Mutational analysis of an antibody Fv against the Staufen DRBM domain

The target was a DRBM domain of the Drosophila melanogaster maternal effect protein Staufen.

Target sequence (residues cited without a prefix): NPITKLIQLQQTRKEKEPIFELIAKNGNETARRREFVMEVSASGSTARGTGNSKKLAKRNAAQALFELLEA

Starting Fv (heavy chain H: and light chain L:, each numbered sequentially): VH: EVQLVESGGGLVQPGGSLRLSCAASGFTVGEYWMNWVRQAPGKGLEWVGEIRSELDDGTTHYAESVKGRFTISRDDSKNSLYLQMNSLKTEDTAVYYCARDDYYISGGFYNLAGFDPWGQGTTVTVSS VL: DIVMTQTPLSLSVTPGQPASISCKSSQSLVAYRGINALNWVLQKPGQSPQRLIYEASKRASGVPDRFSGSGSGTDFTLKISRVEAEDVGVYYCMQDVTLVTFGQGTKLEIK

Computed backbone of the complex, before any changes:
């Protein structure tokens, strides 16, 4: 789980926990094909992820930031 | 092999209640959107409602004709889908099917690919 | 609700001849990223419905290539290039852009 990995990375480094924010969504509650953009910030860096659910967008954002912080 | 098997249909009087079950095998029910569809005798298909996947927090939606009377739920420990039907009317007489929304993954998205599989159906008769 | 209108409602075809079924929606079925959220479903006599086409034109696994879907927006067509006896049944179009709505169905018979 990329979100758990990102939290564990921050805990190991004694840094603040990541902060997630919904930046955009397209489609109302009854739409079957929706798009969400999540942004995550930690340790002075940010990354974004997209998905057709908030959870998927959050996972994709966390994965992107995790890869950025480990590079 | 993915499979859906409905059960719980029967004869019930108007105003009564009935719970239908849909047992899934070959896939994890909480990873997919699931649907109930009904077909009145001699009539076409009518969508009843949906329960979305765990990624969508199990959100449910219903056709206007059943809203407030029917409730869809999922039991992950039994890999099963349920339809609780209350305040039944004669118009609810139908064969009830459960159906899985299939999908493929592309570009980080779960892309809906129609209903597959469908179950064999279970018959509900609402009559005096 | 999006209303789905099929024509014809019934059709009788000589084996080996083509068949064409129209489905029109009251609203555009184009979703995000340009996907046409239109499905075709077949119910053979005495059987459960089965998936035929998704995304307007994509054939489901196991569906013969004599079946093809086309169209976009509000106008869609299912074609069978050469009808066979096993193709009898009722064909439904189904939108899944917002909630789910079926067309009335088109009964295909062999004459």
């Amino acid at each position: 789980n990329p979100i758990t990995k990102l939290i564990q990375l921050q805990q190991t480094r004694k840094e603040k926990e990541p902060i997630f924010e919904l930046i955009a969504k397209n489609g109302n509650e009854t739409a079957r094909r929706r798009e969400f953009v999540m942004e995550v910030s930690a340790s002075g860096s940010t990354a974004r992820g997209t998905g057709n659910s908030k959870k998927l967008a959050k996972r994709n954002a966390a994965q992107a930031l995790f890869e950025l912080l480990e590079a | 092999e993915v499979q859906l098997v409905e059960s719980g249909g029967g004869l019930v009087q108007p105003g009564g209640s009935l719970r239908l079950s849909c047992a899934a095998s070959g896939f994890t029910v909480g990873e997919y959107w699931m649907n109930w569809v009904r077909q009145a005798p001699g009539k076409g298909l009518e969508w009843v409602g949906e329960i979305r996947s765990e990624l969508d927090d199990g959100t449910t939606h219903y056709a206007e004709s059943v809203k407030g009377r029917f409730t869809i739920s999922r039991d992950d420990s039994k890999n099963s889908l349920y339809l609780q039907m209350n305040s039944l009317k004669t118009e609810d007489t139908a064969v009830y099917y459960c159906a899985r929304d299939d999908y493929y993954i592309s570009g980080g998205f779960y892309n809906l690919a129609g209903f597959d599989p469908w179950g064999q159906g279970t018959t509900v008769t609402v009559s005096s | 609700d999006i209303v789905m209108t099929q024509t014809p409602l019934s059709l009788s075809v000589t084996p080996g001849q083509p068949a064409s079924i129209s489905c029109k929606s009251s609203q555009s079925l184009v979703a995000y990223r340009g996907i046409n959220a239109l499905n075709w479903v077949l119910q053979k006599p005495g059987q459960s419905p089965q998936r035929l086409i998704y995304e307007a034109s994509k054939r489901a696994s196991g569906v013969p290539d004599r079946f093809s879907g086309s169209g976009s927006g509000t106008d869609f067509t299912l074609k069978i290039s050469r009808v066979e006896a096993e193709d009898v049944g009722v064909y439904y179009c189904m939108q899944d852009v917002t909630l789910v709505t079926f067309g009335q169905g088109t009964k295909l018979e062999i004459k």

All structures and binding effects described here were predicted by computation, and none was measured.

1. The binder carrying H:L55W and H:L112W was predicted to bind far less well than the starting Fv. H:Leu55 had grazed Ser53, Lys55, Leu56 and Arg59, while H:Leu112 had packed against Arg32 and Arg33. The variant could not be placed reliably on the target, so no contacts explained the loss. The starting Fv remained the parent sequence, meaning the best design so far, on which each new variant was built.

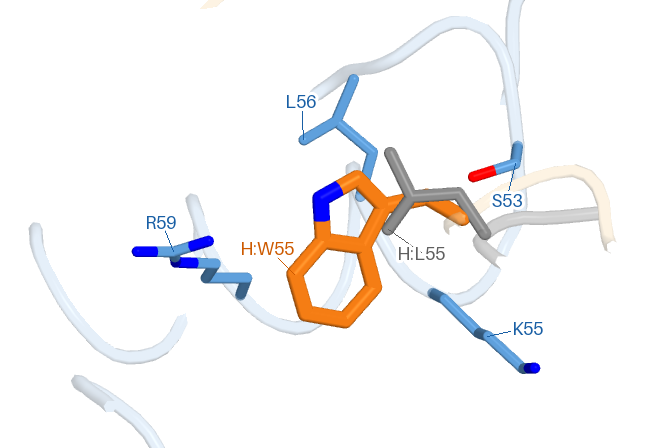
H:L55W near Ser53, Lys55, Leu56 and Arg59, with the old side chain gray, the new one orange and target residues blue. The close-ups each come from a single predicted structure, whose polar contacts are dashed; the text counts only contacts that most of the models share.

2. With H:Y104E and H:A113S, predicted affinity stayed about where it was. Neither CDR-H3 position made a lasting contact with the target before or after, which probably explained why a new charge and a new hydroxyl were tolerated. Neither mutation was kept.

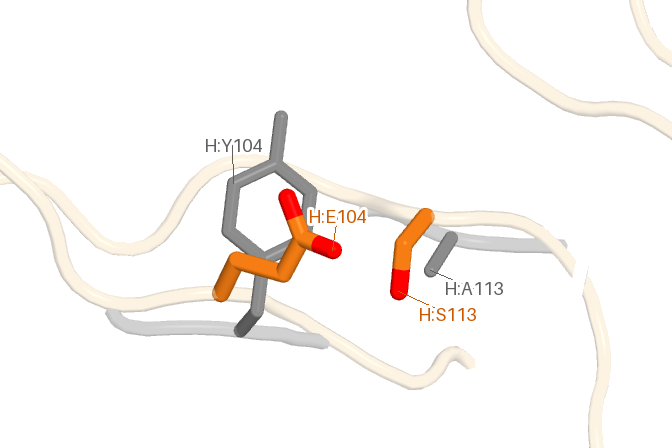
H:Y104E and H:A113S, with no target residue near enough to draw.

3. The H:E31D, H:F109Y variant was expected to lose affinity and was dropped. Position H:31 stayed clear of the target. H:Tyr109 retained the phenylalanine's packing against Glu35, Thr50, Gly51 and Asn52, and added hydrogen bonds to Glu35, Thr50 and the Gly51 backbone. These contacts did not account for the loss.

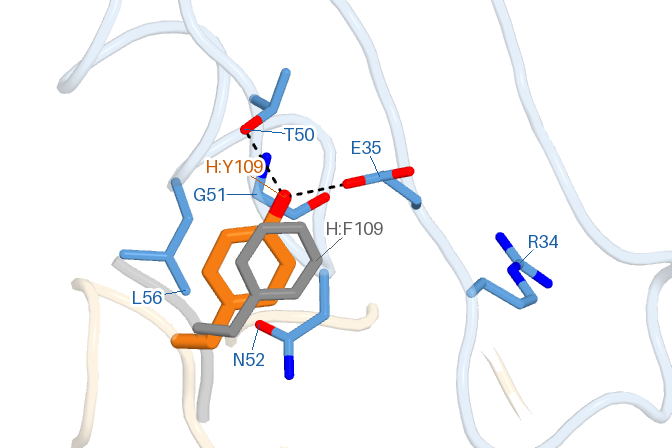
H:F109Y beside Glu35, Thr50, Gly51 and Asn52.

4. Variant L:Y32F, L:L99P showed a computed loss in affinity and was discarded. L:Phe32 extended its packing from Arg33 to Asn26, Arg34 and Glu35. However, L:Pro99, which has no amide hydrogen, lost the leucine's main-chain hydrogen bond with Thr30, and backbone bonds from H:Leu112 and L:Asp96 to Arg33 also disappeared. These losses may have outweighed the wider packing.

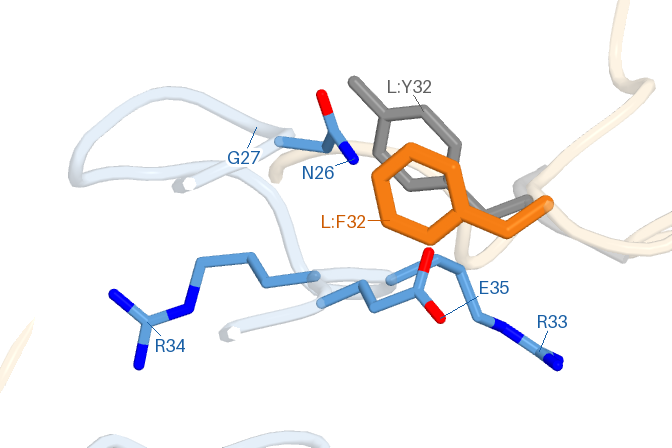
L:Y32F beside Asn26, Arg33, Arg34 and Glu35.

5. The H:F109Y, L:R33G variant was predicted to bind about as well as the parent sequence, which was retained. H:Tyr109 again hydrogen-bonded to Glu35, Thr50 and Gly51. Glycine removed the salt bridge from L:Arg33 to Glu35, while L:Tyr32 gained a hydrogen bond to that glutamate. The new bonds may have compensated for the missing charge pair.

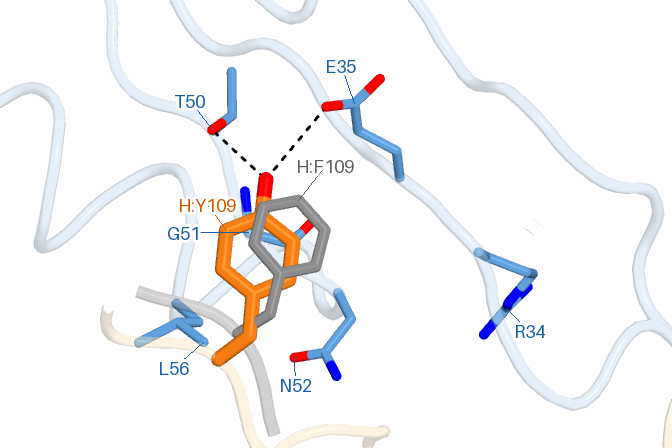
H:F109Y among Glu35, Thr50, Gly51 and Asn52.

6. The binder carrying H:F109N and L:L99A was predicted to outperform the parent sequence and replaced it. H:Asn109 only brushed Thr50, and L:Ala99 gave up the leucine's contacts with Thr30. Elsewhere, heavy-chain hydrogen bonds to Glu29, Ala31 and Lys55 were lost, while H:Trp33 reached Asn52, H:Leu55 packed against Leu56 and H:Asp56 bonded to the Ser53 backbone. One or both smaller side chains apparently let the Fv settle into a different position.

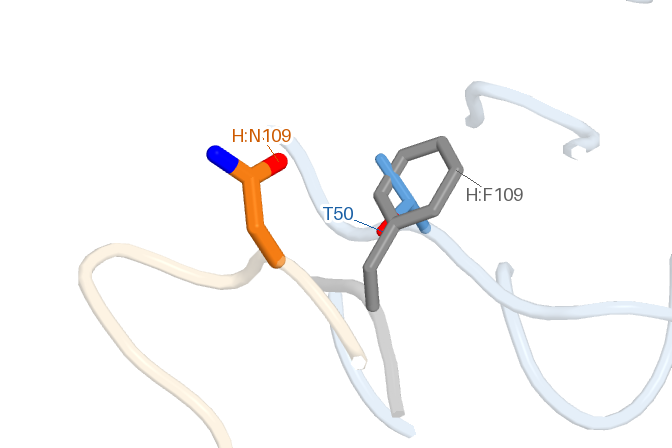
H:F109N near Thr50, with the previous binder superimposed on the new pose.

7. With H:N109F and L:Y32F, modelled affinity fell, and the parent sequence stood. H:Phe109 regained its packing against Glu35, Thr50, Gly51 and Asn52, while L:Phe32 covered Arg33, Arg34 and Glu35 as the tyrosine had. The H:Trp33 contact with Asn52 and the H:Leu55 contacts with Ser53 and Leu56 disappeared, suggesting an unfavorable drift toward the starting arrangement.

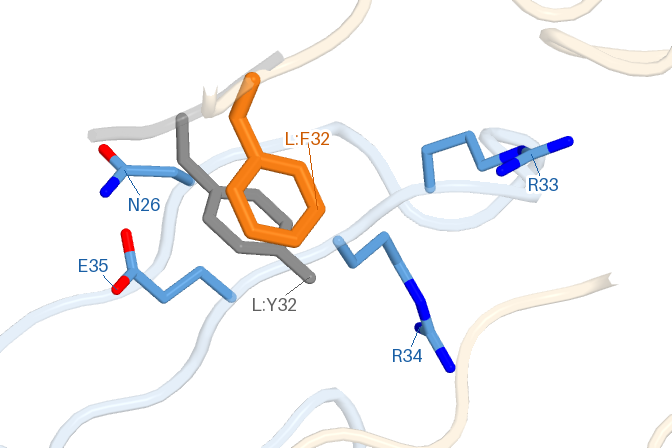
L:Y32F near Asn26, Arg33, Arg34 and Glu35.

8. The H:N109F, H:L112W variant was expected to gain affinity and became the parent sequence. This time H:Phe109 lay against Thr50 alone. H:Trp112 lost the leucine's backbone bond to Arg33 but spanned Arg33 and Asn52, and a broad indole ring is generally a good partner for arginine. Both mutations had appeared in losing variants, so their value probably depended on the surrounding sequence.

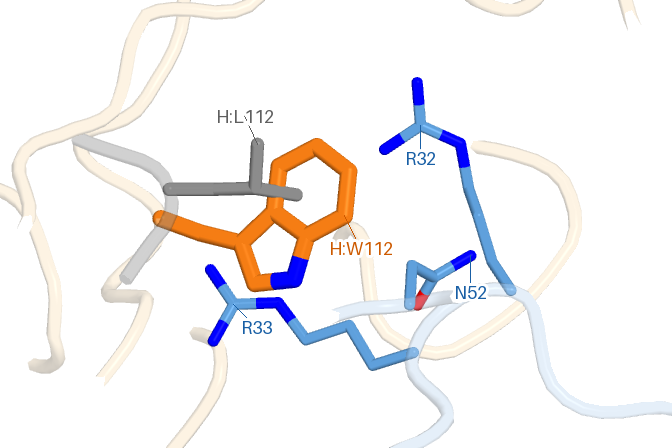
H:L112W beside Arg32, Arg33 and Asn52.

9. Variant H:L55W, L:V97L gave a predicted loss in affinity and was not kept. H:Trp55 held the backbone bond to Ser53 and the contact with Arg59, but moved from Lys55 to Leu56. L:Leu97 rested against Arg33 without the valine's main-chain bond to Arg32, and H:Asp56 lost a hydrogen bond to Ser53. Either missing bond could have contributed.

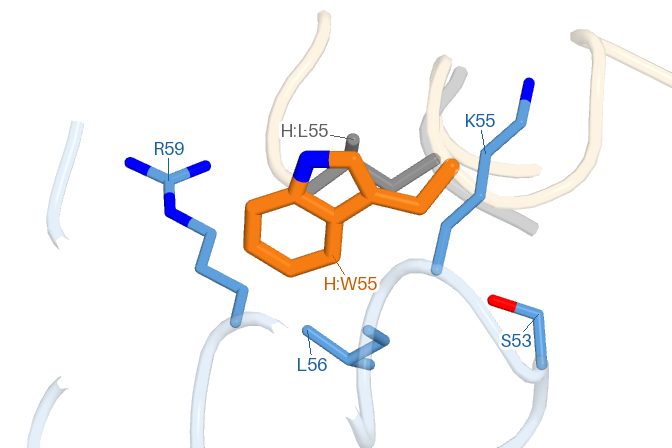
H:L55W beside Ser53, Lys55, Leu56 and Arg59.

10. The H:D56L, L:R33Y variant was predicted to bind far less tightly than the parent sequence and was rejected. H:Asp56 had hydrogen-bonded to Ser53, and L:Arg33 had formed a salt bridge with Glu35. No dependable model of the new complex emerged, but neither replacement side chain could supply the original interaction, a plausible cause of the decline.

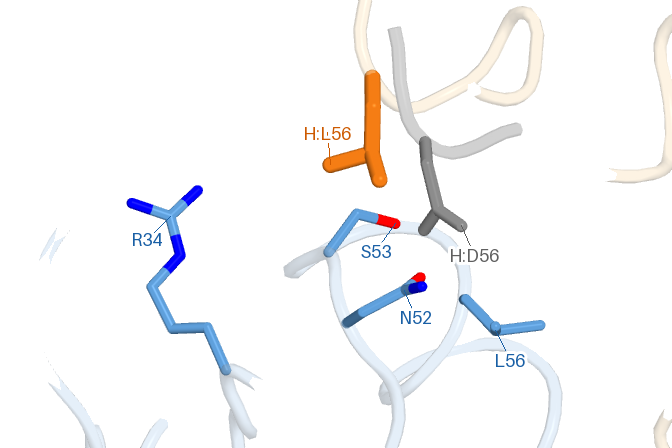
H:D56L near Arg34, Asn52, Ser53 and Leu56.

11. The binder carrying L:Y32K and L:D96Q was predicted to underperform the parent sequence by a wide margin and was dropped. L:Lys32 touched Asn26 and Glu35 but lost the ring's packing against Arg33 and Arg34. L:Gln96 exchanged the salt bridge to Arg33 for a backbone hydrogen bond. Both mutations made the binder more positive, probably a poor match for this arginine-rich loop.

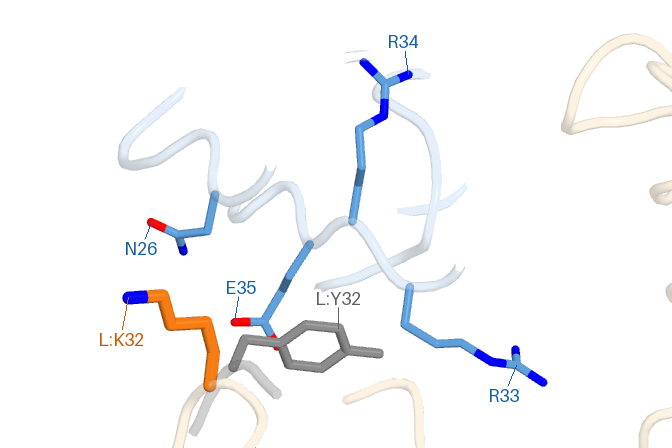
L:Y32K beside Asn26, Arg33, Arg34 and Glu35.

12. With H:F109T and H:Y110L, computed affinity was essentially unchanged, and the parent sequence was retained. H:Thr109 only skimmed Glu35 and Thr50. Whereas H:Tyr110 had engaged Thr50, Gly51 and Leu56, H:Leu110 packed against Glu35 and Asn52, its backbone bond moving from Thr50 to Glu35. The loop seemed able to find alternative contacts without these aromatic rings.

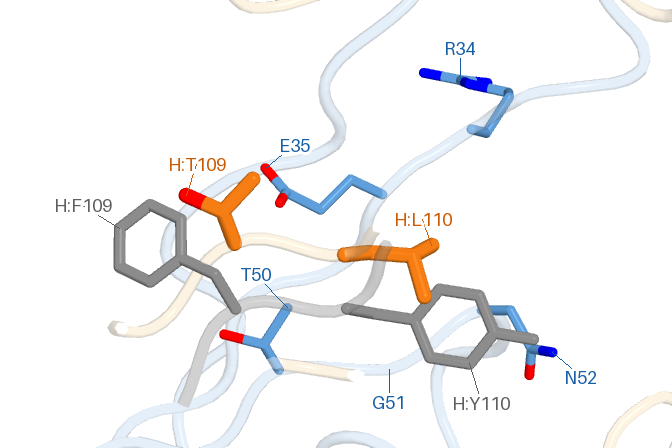
H:Y110L and H:F109T near Glu35, Thr50 and Asn52, with the previous binder superimposed on the new pose.

13. The H:W33S, L:Y32A variant was expected to lose affinity and was set aside. H:Ser33 lacked the tryptophan's contacts with Arg32 and Asn52, and L:Ala32 reached Glu35 but no longer Arg33 or Arg34. Removing aromatic surfaces from the arginine loop was the likely cost, although the two effects could not be separated.

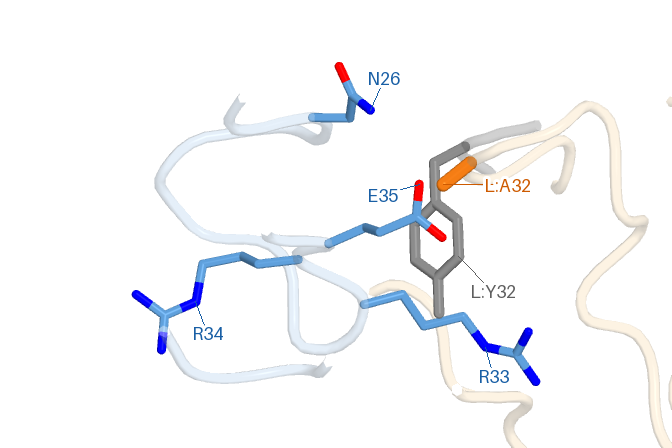
L:Y32A near Asn26, Arg33, Arg34 and Glu35.

14. Variant L:D96E, L:V97L showed a slight predicted gain in affinity and became the parent sequence. L:Asp96 had paired only with Arg33, whereas the longer L:Glu96 formed salt bridges with both Arg32 and Arg33. L:Leu97 kept the main-chain bond with Arg32 and added another with Arg33, which also gained a salt bridge from H:Asp101. Fuller engagement of these arginines may have narrowly outweighed losses such as the H:Trp112 contact with Asn52.

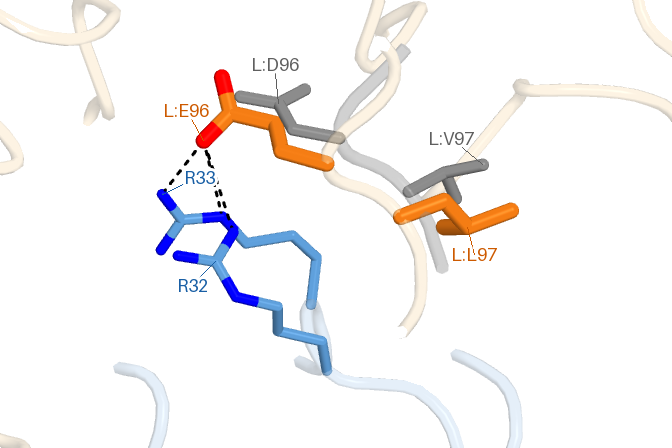
L:V97L and L:D96E beside Arg32 and Arg33.

15. The H:W112L, L:L97Y variant was predicted to bind less tightly than the parent sequence and was discarded. H:Leu112 made only glancing contact with Arg33, where the tryptophan had packed. L:Tyr97 lay against Arg33 but lost the main-chain bonds with Arg32 and Arg33, and the H:Asp101 salt bridge to Arg33 broke. A looser hold on the loop probably explained the result.

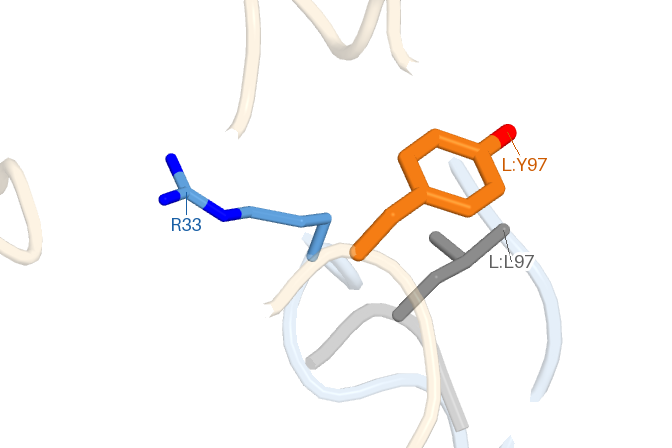
L:L97Y beside Arg33.

16. The binder carrying L:E96D and L:L97Y was predicted to roughly match the parent sequence and was not adopted. L:Asp96 kept the salt bridge to Arg33 but not that to Arg32. Here L:Tyr97 preserved the main-chain bonds with both arginines and added packing against Ala31, suggesting that tyrosine was acceptable when the backbone pairing survived.

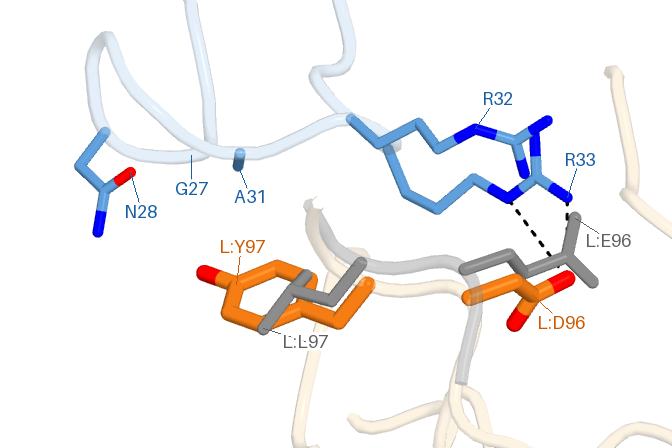
L:L97Y and L:E96D near Ala31, Arg32 and Arg33.

17. With H:Y110N and L:L97D, modelled affinity fell sharply, and neither mutation was kept. H:Asn110 retained the backbone bond to Thr50 but lost the packing against Gly51 and Leu56. L:Asp97 lost the main-chain bond with Arg33 and formed no salt bridge despite its charge. H:Leu55 also left Leu56, and L:Tyr32 left Arg33 and Arg34, so reduced packing in both regions may have been responsible.

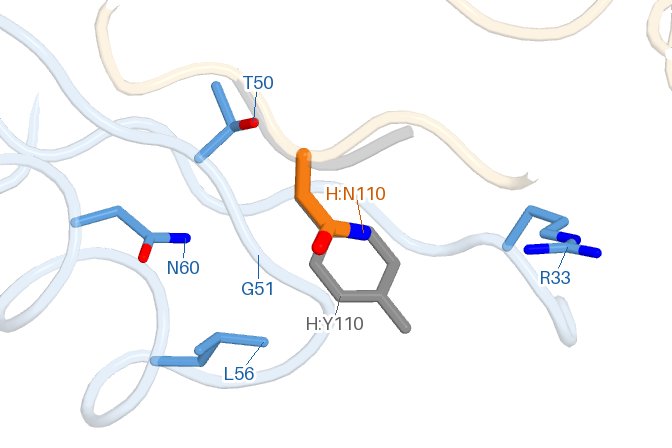
H:Y110N near Thr50, Gly51 and Leu56.

18. The H:W112L, L:Y32F variant was expected to keep about the affinity of the parent sequence, which stayed in place. H:Leu112 still packed against Arg33, and L:Phe32 against Arg33, Arg34 and Glu35. Arg32 lost its salt bridge with L:Glu96 and its contact with L:Val100, perhaps offset by a new hydrogen bond from H:Tyr110 to Arg33.

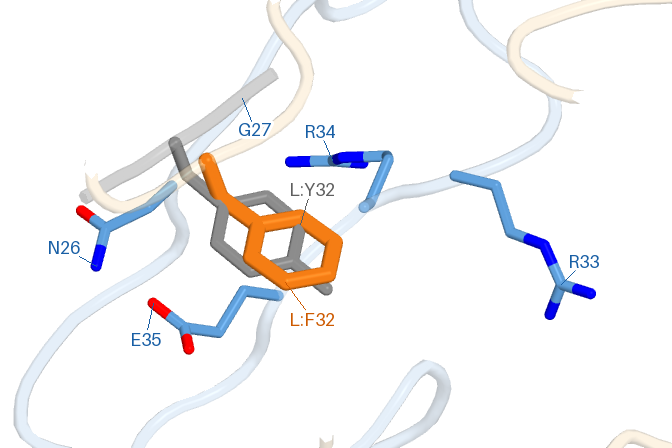
L:Y32F alongside Arg33, Arg34 and Glu35.

19. Variant L:L97F, L:V100Q showed no clear change in computed affinity and was not carried forward. L:Phe97 kept the main-chain bond with Arg32 but not with Arg33, and L:Gln100 lay against Arg32 as the valine had. New H:Asp56 contacts with Asn52 and the Ser53 backbone may have balanced the loss.

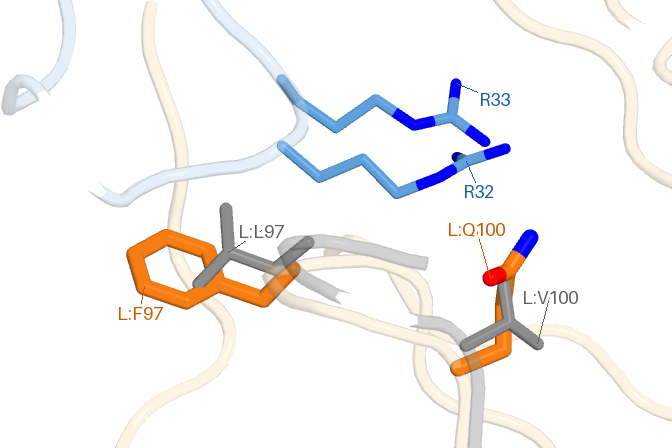
L:L97F and L:V100Q beside Arg32 and Arg33.

The best design overall was variant 14, which differed from the starting Fv by H:L112W, L:D96E, L:V97L and L:L99A, position H:109 having returned to phenylalanine. It was predicted to bind far better than the starting Fv, and its interface was modelled with confidence.

Final sequence: VH: EVQLVESGGGLVQPGGSLRLSCAASGFTVGEYWMNWVRQAPGKGLEWVGEIRSELDDGTTHYAESVKGRFTISRDDSKNSLYLQMNSLKTEDTAVYYCARDDYYISGGFYNWAGFDPWGQGTTVTVSS VL: DIVMTQTPLSLSVTPGQPASISCKSSQSLVAYRGINALNWVLQKPGQSPQRLIYEASKRASGVPDRFSGSGSGTDFTLKISRVEAEDVGVYYCMQELTAVTFGQGTKLEIK

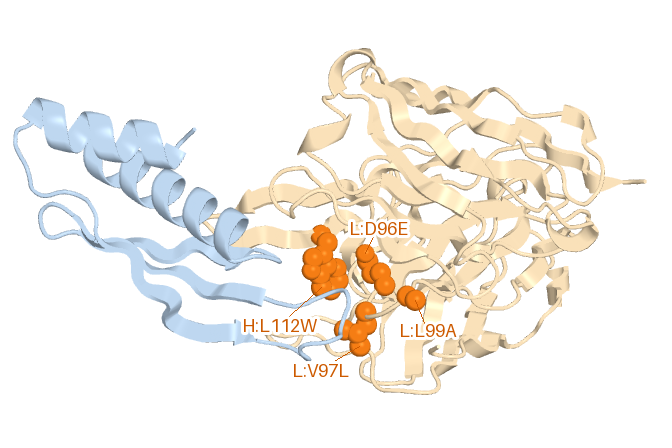
The final complex, with the target pale blue, the binder pale orange and side chains that differ from the start as orange spheres.

The predictions favored a binder that surrounded the target's Arg32 to Arg34 loop with acids and broad packing surfaces. H:Glu50, H:Asp101 and L:Glu96 supplied the salt bridges, with aspartate also workable at L:96. H:Trp33, H:Trp112 and L:Tyr32 lay against the arginines, although leucine at H:112 and phenylalanine at L:32 sufficed in some settings. Position L:97 acted mainly through its backbone and accepted several uncharged side chains when its pairing with Arg32 held.

Around Thr50 to Arg59, the predictions favored leucine at H:55, a hydrogen-bonding aspartate at H:56, an acid at H:57 facing Lys55, and a sizeable packing residue such as tyrosine or leucine at H:110. Position H:109 was more permissive, and a small alanine at L:99 was present in every improved design.

Because mutations were tested in pairs, individual liabilities remained inferences. The predictions argued against stripping the rings from H:33 and L:32, adding positive charge beside the arginine loop, and removing the polar partners of Ser53 and Glu35 together. Tryptophan at H:55, proline at L:99, and asparagine at H:110 combined with aspartate at L:97 likewise appeared only in variants predicted to bind more weakly.